The starting design was a nanobody (VHH) of 117 residues, modelled against a DUF3037 domain-containing protein from the Terrabacteria group. All structures and binding effects described here were computed, and none was measured.

Target sequence, possibly one domain of the protein: MPYEYAVIRIVPRVERGERVNAGVVLFCRGRRFVGVALGLEPHHRDVLRILDPGIDLDRVQARLEAMRAVAAGESTAGPLAALGPAERFRWLVAPGSTVIQPSAVHAGRCLDPTATLAALYRSLASSLDVPAPRDATVP

Starting binder sequence: QVQLQESGGGLVQPGGSLRLSCAASGSTVSTNDVGWYRQAPGKQREPVAISLANGVLLYAEPVKGRFTISRDNAQNKVYLQMNSLKPEDTAVYYCWLLRRDILEQSWGQGTQVTVSS

Residues are numbered sequentially along each chain, not by an antibody scheme. The binder sat on a surface of helices and loops. Its Asp33 in CDR1 hydrogen-bonded to target Trp91, while Leu52 in CDR2 and Leu98 and Arg100 in CDR3 lay against that same tryptophan. Binder Tyr37, Gln105 and Trp107 gathered around target Pro79, with Tyr37 also bonding to its backbone. Nearby, binder Pro47, Ile50 and Trp96 covered the nonpolar stretch formed by target Leu80, Ala82 and Leu83. This design was the first running best.

## Round 1: Leu103Gln

After Leu103Gln, the binder showed a predicted loss in affinity relative to the running best. The leucine, in CDR3, had rested against target Arg63 and Ala66 on a helix. The variant could not be placed reliably, so its contacts were unknown, but a polar amide plausibly suited that surface less well than a hydrocarbon side chain. The change was dropped.

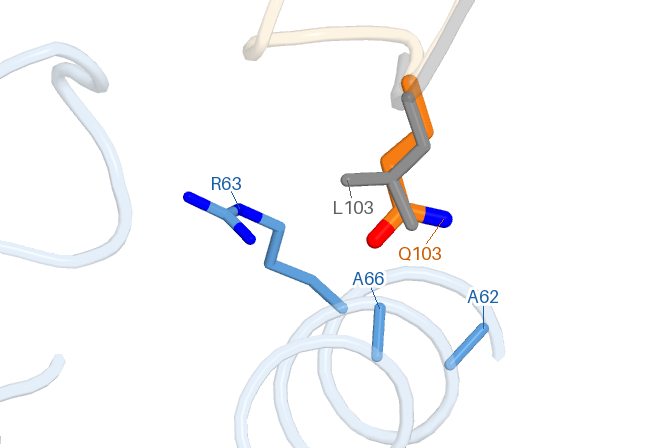
Leu103Gln is shown near target Ala62, Arg63 and Ala66, with the old side chain gray, the new one orange and target residues blue. Dashes in these pictures mark polar contacts in a single prediction; the text counts only contacts that most of the models share.

## Round 2: Thr31Ser/Asn54Tyr/Arg100Ile

When Thr31Ser/Asn54Tyr/Arg100Ile went into the binder, predicted affinity fell sharply. Thr31 in CDR1 had made no steady contact, and Asn54 in CDR2 had leaned on target Pro95. Arg100 had hydrogen-bonded to the backbone of target Trp91 and Ala94, which an isoleucine side chain cannot do. That was a plausible cause, although the combined changes and an uncertain pose left the blame unassigned. None was kept.

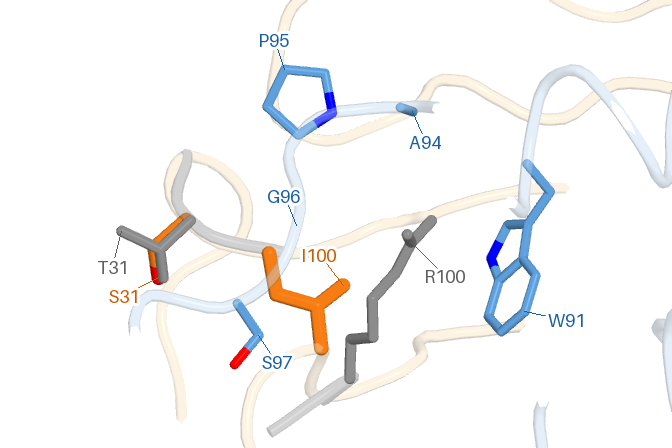
Arg100Ile and Thr31Ser are shown with target Trp91 and Ala94 through Ser97.

## Round 3: Asp33Glu

With Asp33Glu installed, the design was predicted to be an inferior binder, and no dependable pose emerged. Glutamate keeps the charge but is longer by a methylene group, which suggested that the hydrogen bond to target Trp91 depended on the shorter reach of aspartate. Asp33 stayed.

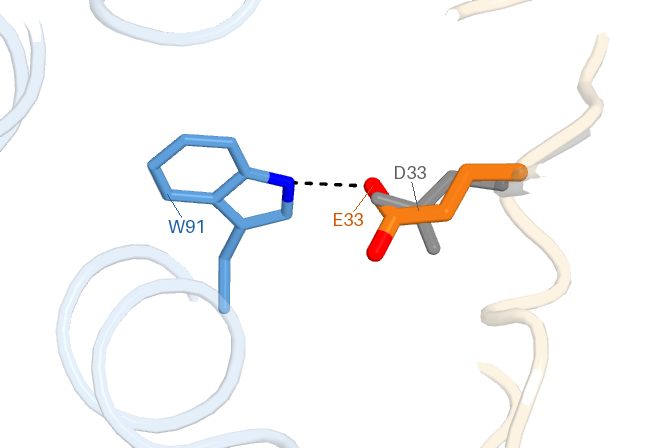
Asp33Glu is shown beside target Trp91.

## Round 4: Arg100Ser

After Arg100Ser, the binder was expected to bind far more loosely. Besides bonding to the target backbone, the arginine had lain along target Trp91 and Gly96. The variant's position was unresolved, but serine was probably too short for either role. Made alone, this change showed how much the prediction depended on Arg100, which was retained.

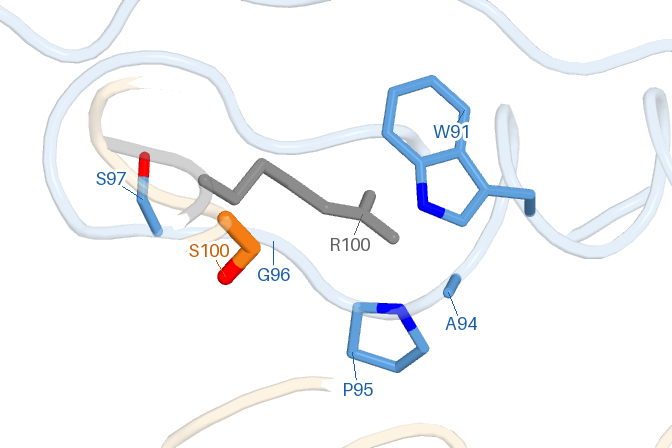
Arg100Ser is shown with target Trp91 and the loop from Ala94 to Ser97.

## Round 5: Ile50Lys/Tyr59Asp/Leu103Asn

Ile50Lys/Tyr59Asp/Leu103Asn disfavored modelled binding to the target. In CDR2, Ile50 had sat against target Leu83, while Tyr59 only grazed target Glu87. Replacing Ile50 and Leu103 put a charge and an amide where nonpolar side chains had met the target. Either could have hurt, as could a new acid near Glu87, and there was no trustworthy pose to help distinguish them. The set was discarded.

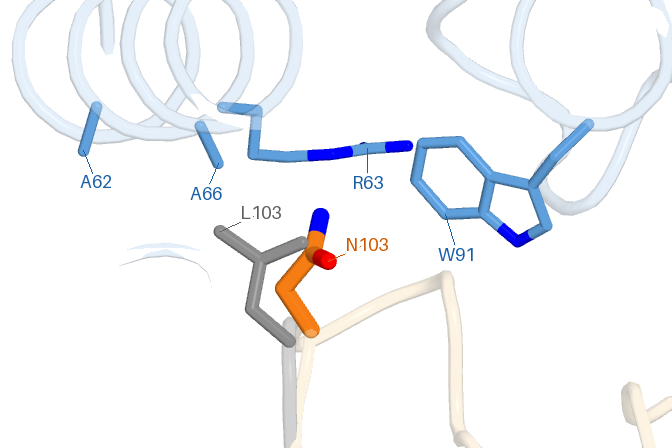
Leu103Asn is shown with the variant laid onto the earlier design's pose, near target Ala62, Arg63, Ala66 and Trp91.

## Round 6: Tyr59His/Arg100Ser/Asp101Tyr

After Tyr59His/Arg100Ser/Asp101Tyr, the binder showed a large loss in computed affinity and had no well-defined placement. Tyr59 had been peripheral, and Asp101 in CDR3 had only brushed target Arg59, Arg63, Gly96 and Ser97. Arg100Ser had already been very costly alone, so the result said little about its companions. The starting design remained the running best.

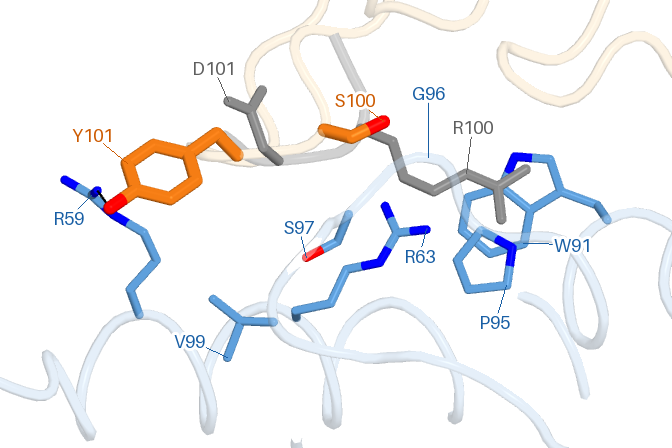
Asp101Tyr and Arg100Ser are shown among target residues including Arg59, Arg63, Trp91 and Gly96.

## Round 7: Leu58Met/Ile102Glu/Gln105Trp

When Leu58Met/Ile102Glu/Gln105Trp went in, predicted affinity rose. Met58 in CDR2 kept the leucine's contacts with target Glu87 and Arg90. In CDR3, Glu102 only skimmed target Arg59, as isoleucine had, though its charge was now complementary. Trp105 stayed on target Pro79 and also reached Leu80, while binder Trp96 lost its contact with that leucine.

A broad indole ring plausibly covered this nonpolar loop better than glutamine, but its contribution was not isolated. All three changes entered the running best.

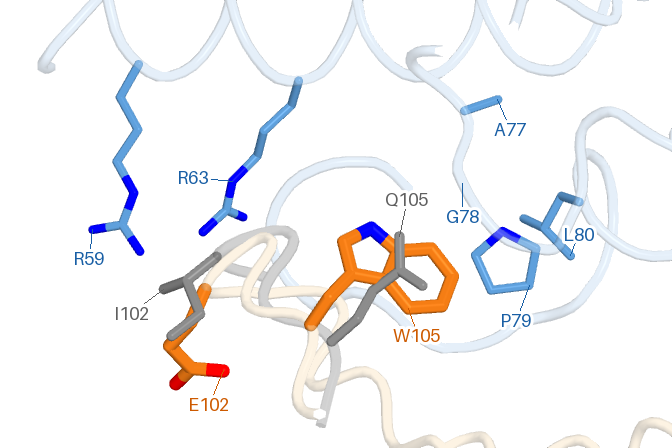
Gln105Trp and Ile102Glu are shown with target Arg59, Arg63 and Ala77 through Leu80.

## Round 8: Ala53Ser

With Ala53Ser installed, the design was predicted to be a far superior binder. Neither residue at this CDR2 position made steady contact with the target, and the differences appeared in CDR3. Binder Leu103 moved off target Arg63 and onto Ala66 and Trp91. Binder Asp101 gained contact with target Thr98 and lost a hydrogen bond to Ser97, and binder Arg100 lost its bond to the backbone of target Ala94.

Serine may have altered how the loops settled, but these contacts did not explain so large a gain. The change was carried forward.

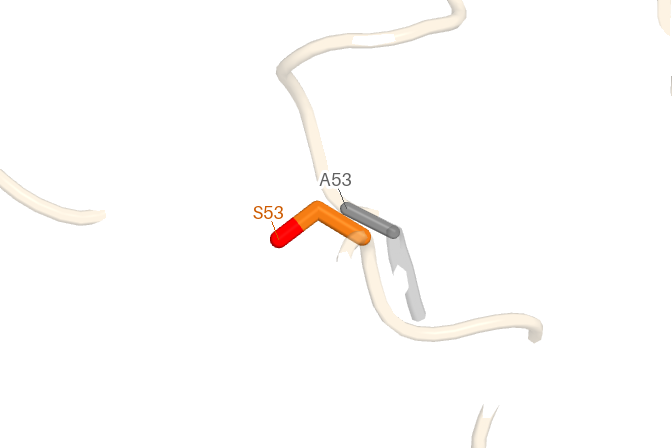
Ala53Ser is shown with no target residue close enough to be drawn.

## Round 9: Asp33Val

After Asp33Val, the binder was expected to bind much more loosely, and its pose was uncertain. A valine side chain cannot accept a hydrogen bond from target Trp91. Together with the glutamate result, this suggested that the position needed both a polar group and the appropriate length. Aspartate was kept.

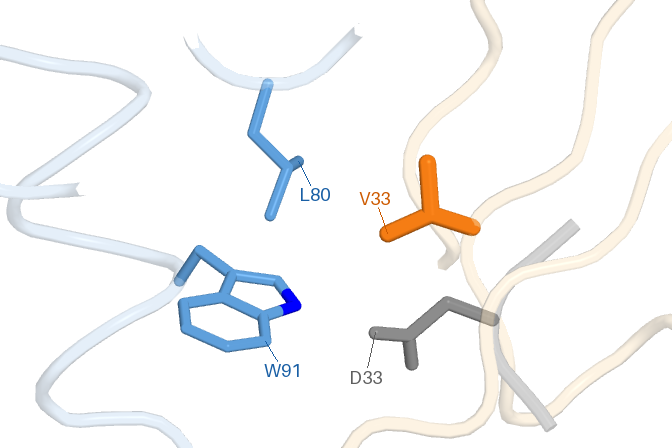
Asp33Val is shown near target Leu80 and Trp91.

## Round 10: Arg100Tyr

Arg100Tyr strongly disfavored predicted binding. In the running best, the arginine still lay against target Trp91 and bonded to its backbone. The tyrosine variant gave no reliable structure of the complex, but bulk and a hydroxyl apparently could not replace a long, flexible chain ending in a charged hydrogen-bond donor. The change was rejected.

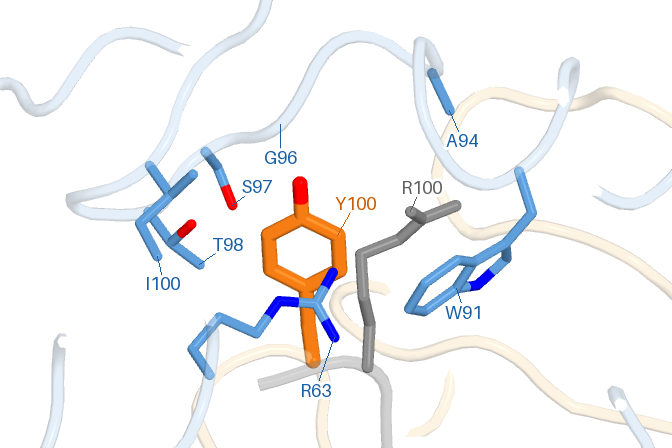
Arg100Tyr is shown with target residues including Arg63, Trp91, Ala94 and Gly96.

## Round 11: Leu57Gln/Asp101Ile/Glu102Ile

After Leu57Gln/Asp101Ile/Glu102Ile, computed affinity dropped far below that of the running best. Leu57 in CDR2 had had no steady partner, Asp101 had rested on target Arg63 and Thr98, and Glu102 had lain at the edge of target Arg59. Removing both acids near these arginines may have cost electrostatic attraction, although no change was isolated and the new contacts could not be established. All were dropped.

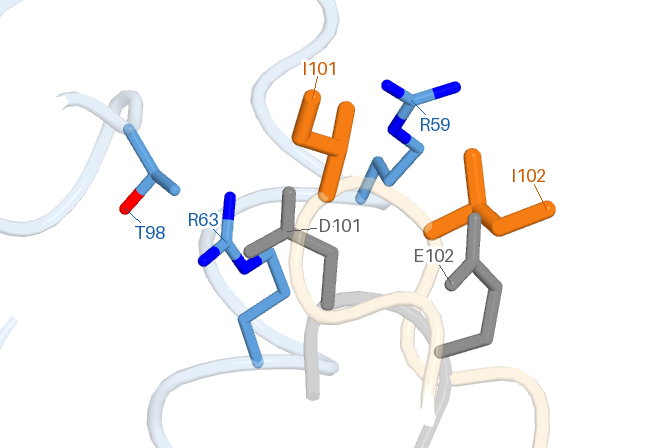
Asp101Ile and Glu102Ile are shown with target Arg59, Arg63 and Thr98.

## Round 12: Leu52Tyr/Leu98Phe/Arg100Ser

When Leu52Tyr/Leu98Phe/Arg100Ser was introduced, predicted affinity fell steeply and no convincing pose remained. Both leucines had flanked target Trp91, with Leu98 also meeting target Leu80. Larger rings might have crowded the tryptophan, but losing Arg100 could have accounted for the result by itself. The running best was unchanged.

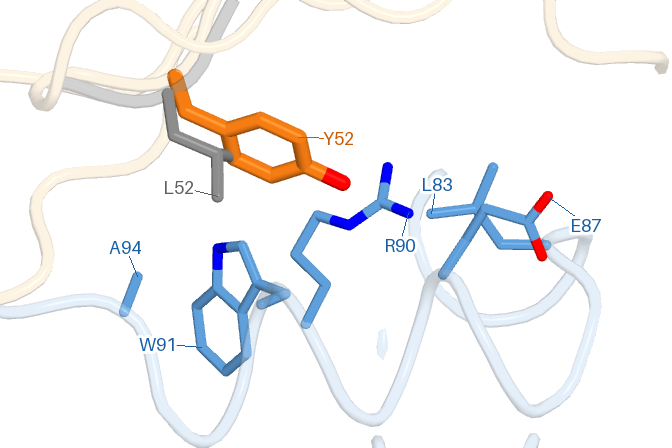
Leu52Tyr is shown with target Leu83, Glu87, Arg90, Trp91 and Ala94.

## Round 13: Arg100Ile/Asp101Glu/Trp105Tyr

With Arg100Ile/Asp101Glu/Trp105Tyr installed, the design was modelled as a far inferior binder. Ile100 touched target Gly96 but lacked the arginine's hydrogen bond and packing with Trp91. Tyr105 kept target Gly78 and Pro79 but no longer reached Ala77, and binder Tyr37 lost its bond to the Pro79 backbone.

Glu101 formed a salt bridge with target Arg63 and backbone hydrogen bonds with Arg59 and Arg63, while binder Ile50 and Leu103 picked up target Leu80 and Arg63, respectively. These additions apparently did not make up for the losses, and the set was discarded.

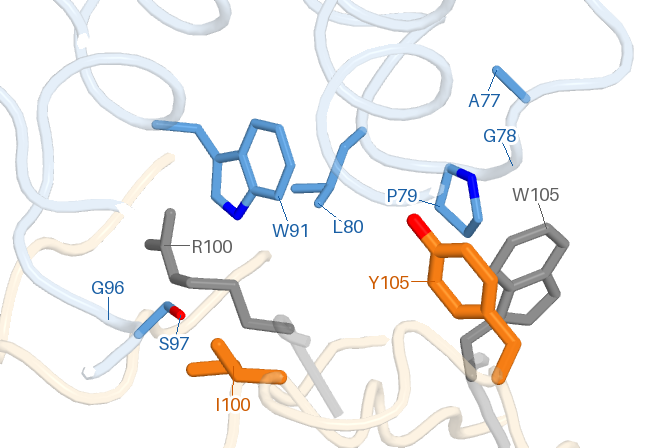
Trp105Tyr and Arg100Ile are shown with target Ala77 through Leu80, Trp91, Gly96 and Ser97.

## Round 14: Leu57Ile

After Leu57Ile, the binder was expected to bind about as before. Neither isomer made steady contact with the target, consistent with a conservative swap outside the core of the interface. Binder Asp101 gained a backbone hydrogen bond with target Arg63 without evident benefit. The change was not adopted in this round.

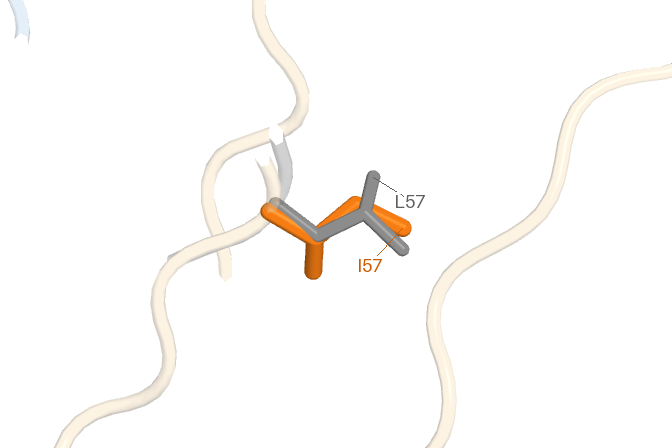
Leu57Ile is shown with no target residue near enough to appear.

## Round 15: Asn54Ser/Leu57Ile/Leu103Phe

Asn54Ser/Leu57Ile/Leu103Phe favored predicted binding to the target. Ser54 kept the contact with target Pro95, and Ile57 just grazed target Arg90. Phe103 retained target Ala66 and Trp91 and extended to Val70 and Ala77. Elsewhere, binder Arg100 regained target Gly96, and binder Asp101 left target Thr98.

The phenyl ring plausibly filled a nonpolar patch more completely, which would also fit the losses with amides at position 103. Leu57Ile had been neutral alone, but the effects of Ser54 and Phe103 were not separated. All three changes were kept.

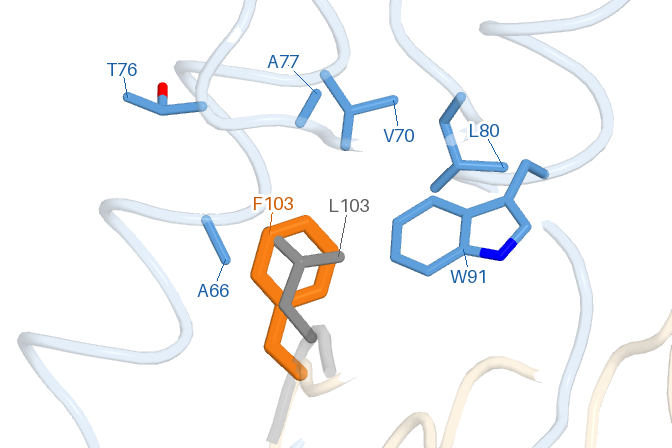
Leu103Phe is shown with target Ala66, Val70, Thr76, Ala77, Leu80 and Trp91.

## The final design

The overall best design came from round 15 and carried Ala53Ser/Asn54Ser/Leu57Ile/Leu58Met/Ile102Glu/Leu103Phe/Gln105Trp. It was predicted to bind far better than the start, with a confidently modelled interface.

Final binder sequence: QVQLQESGGGLVQPGGSLRLSCAASGSTVSTNDVGWYRQAPGKQREPVAISLSSGVIMYAEPVKGRFTISRDNAQNKVYLQMNSLKPEDTAVYYCWLLRRDEFEWSWGQGTQVTVSS

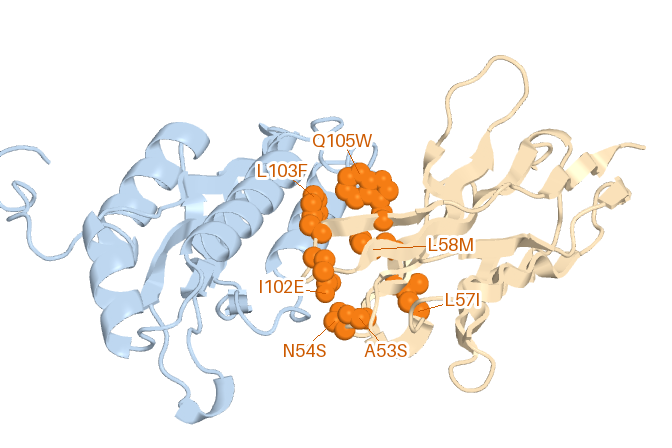
The final complex is shown with the target pale blue, the binder pale orange and the side chains that differ from the start as orange spheres.

## What the predictions favored

The predictions favored a binder built around target Trp91, with Asp33 as a short hydrogen-bond acceptor, Arg100 reaching the backbone, and Leu52 and Leu98 alongside. Binder Tyr37, Trp96 and Trp107 held a second patch at target Pro79, and nonpolar Pro47 and Ile50 covered target Leu83.

The better designs added large aromatic side chains, Phe103 against target Ala66 and Val70, and Trp105 over target Ala77 through Pro79, though each arrived with other changes. Acidic residues appeared to suit binder positions 101 and 102, and in the final design Asp101 formed a salt bridge with target Arg63 and a hydrogen bond to Ser97. Binder Ser53 was the only change shown to help alone, despite having no steady target contact.

Above all, the predictions argued against replacing Arg100, since every variant lacking it fared far worse. They also disfavored lengthening Asp33 or making it nonpolar, placing a polar amide at position 103 and, less certainly, removing both acids at positions 101 and 102.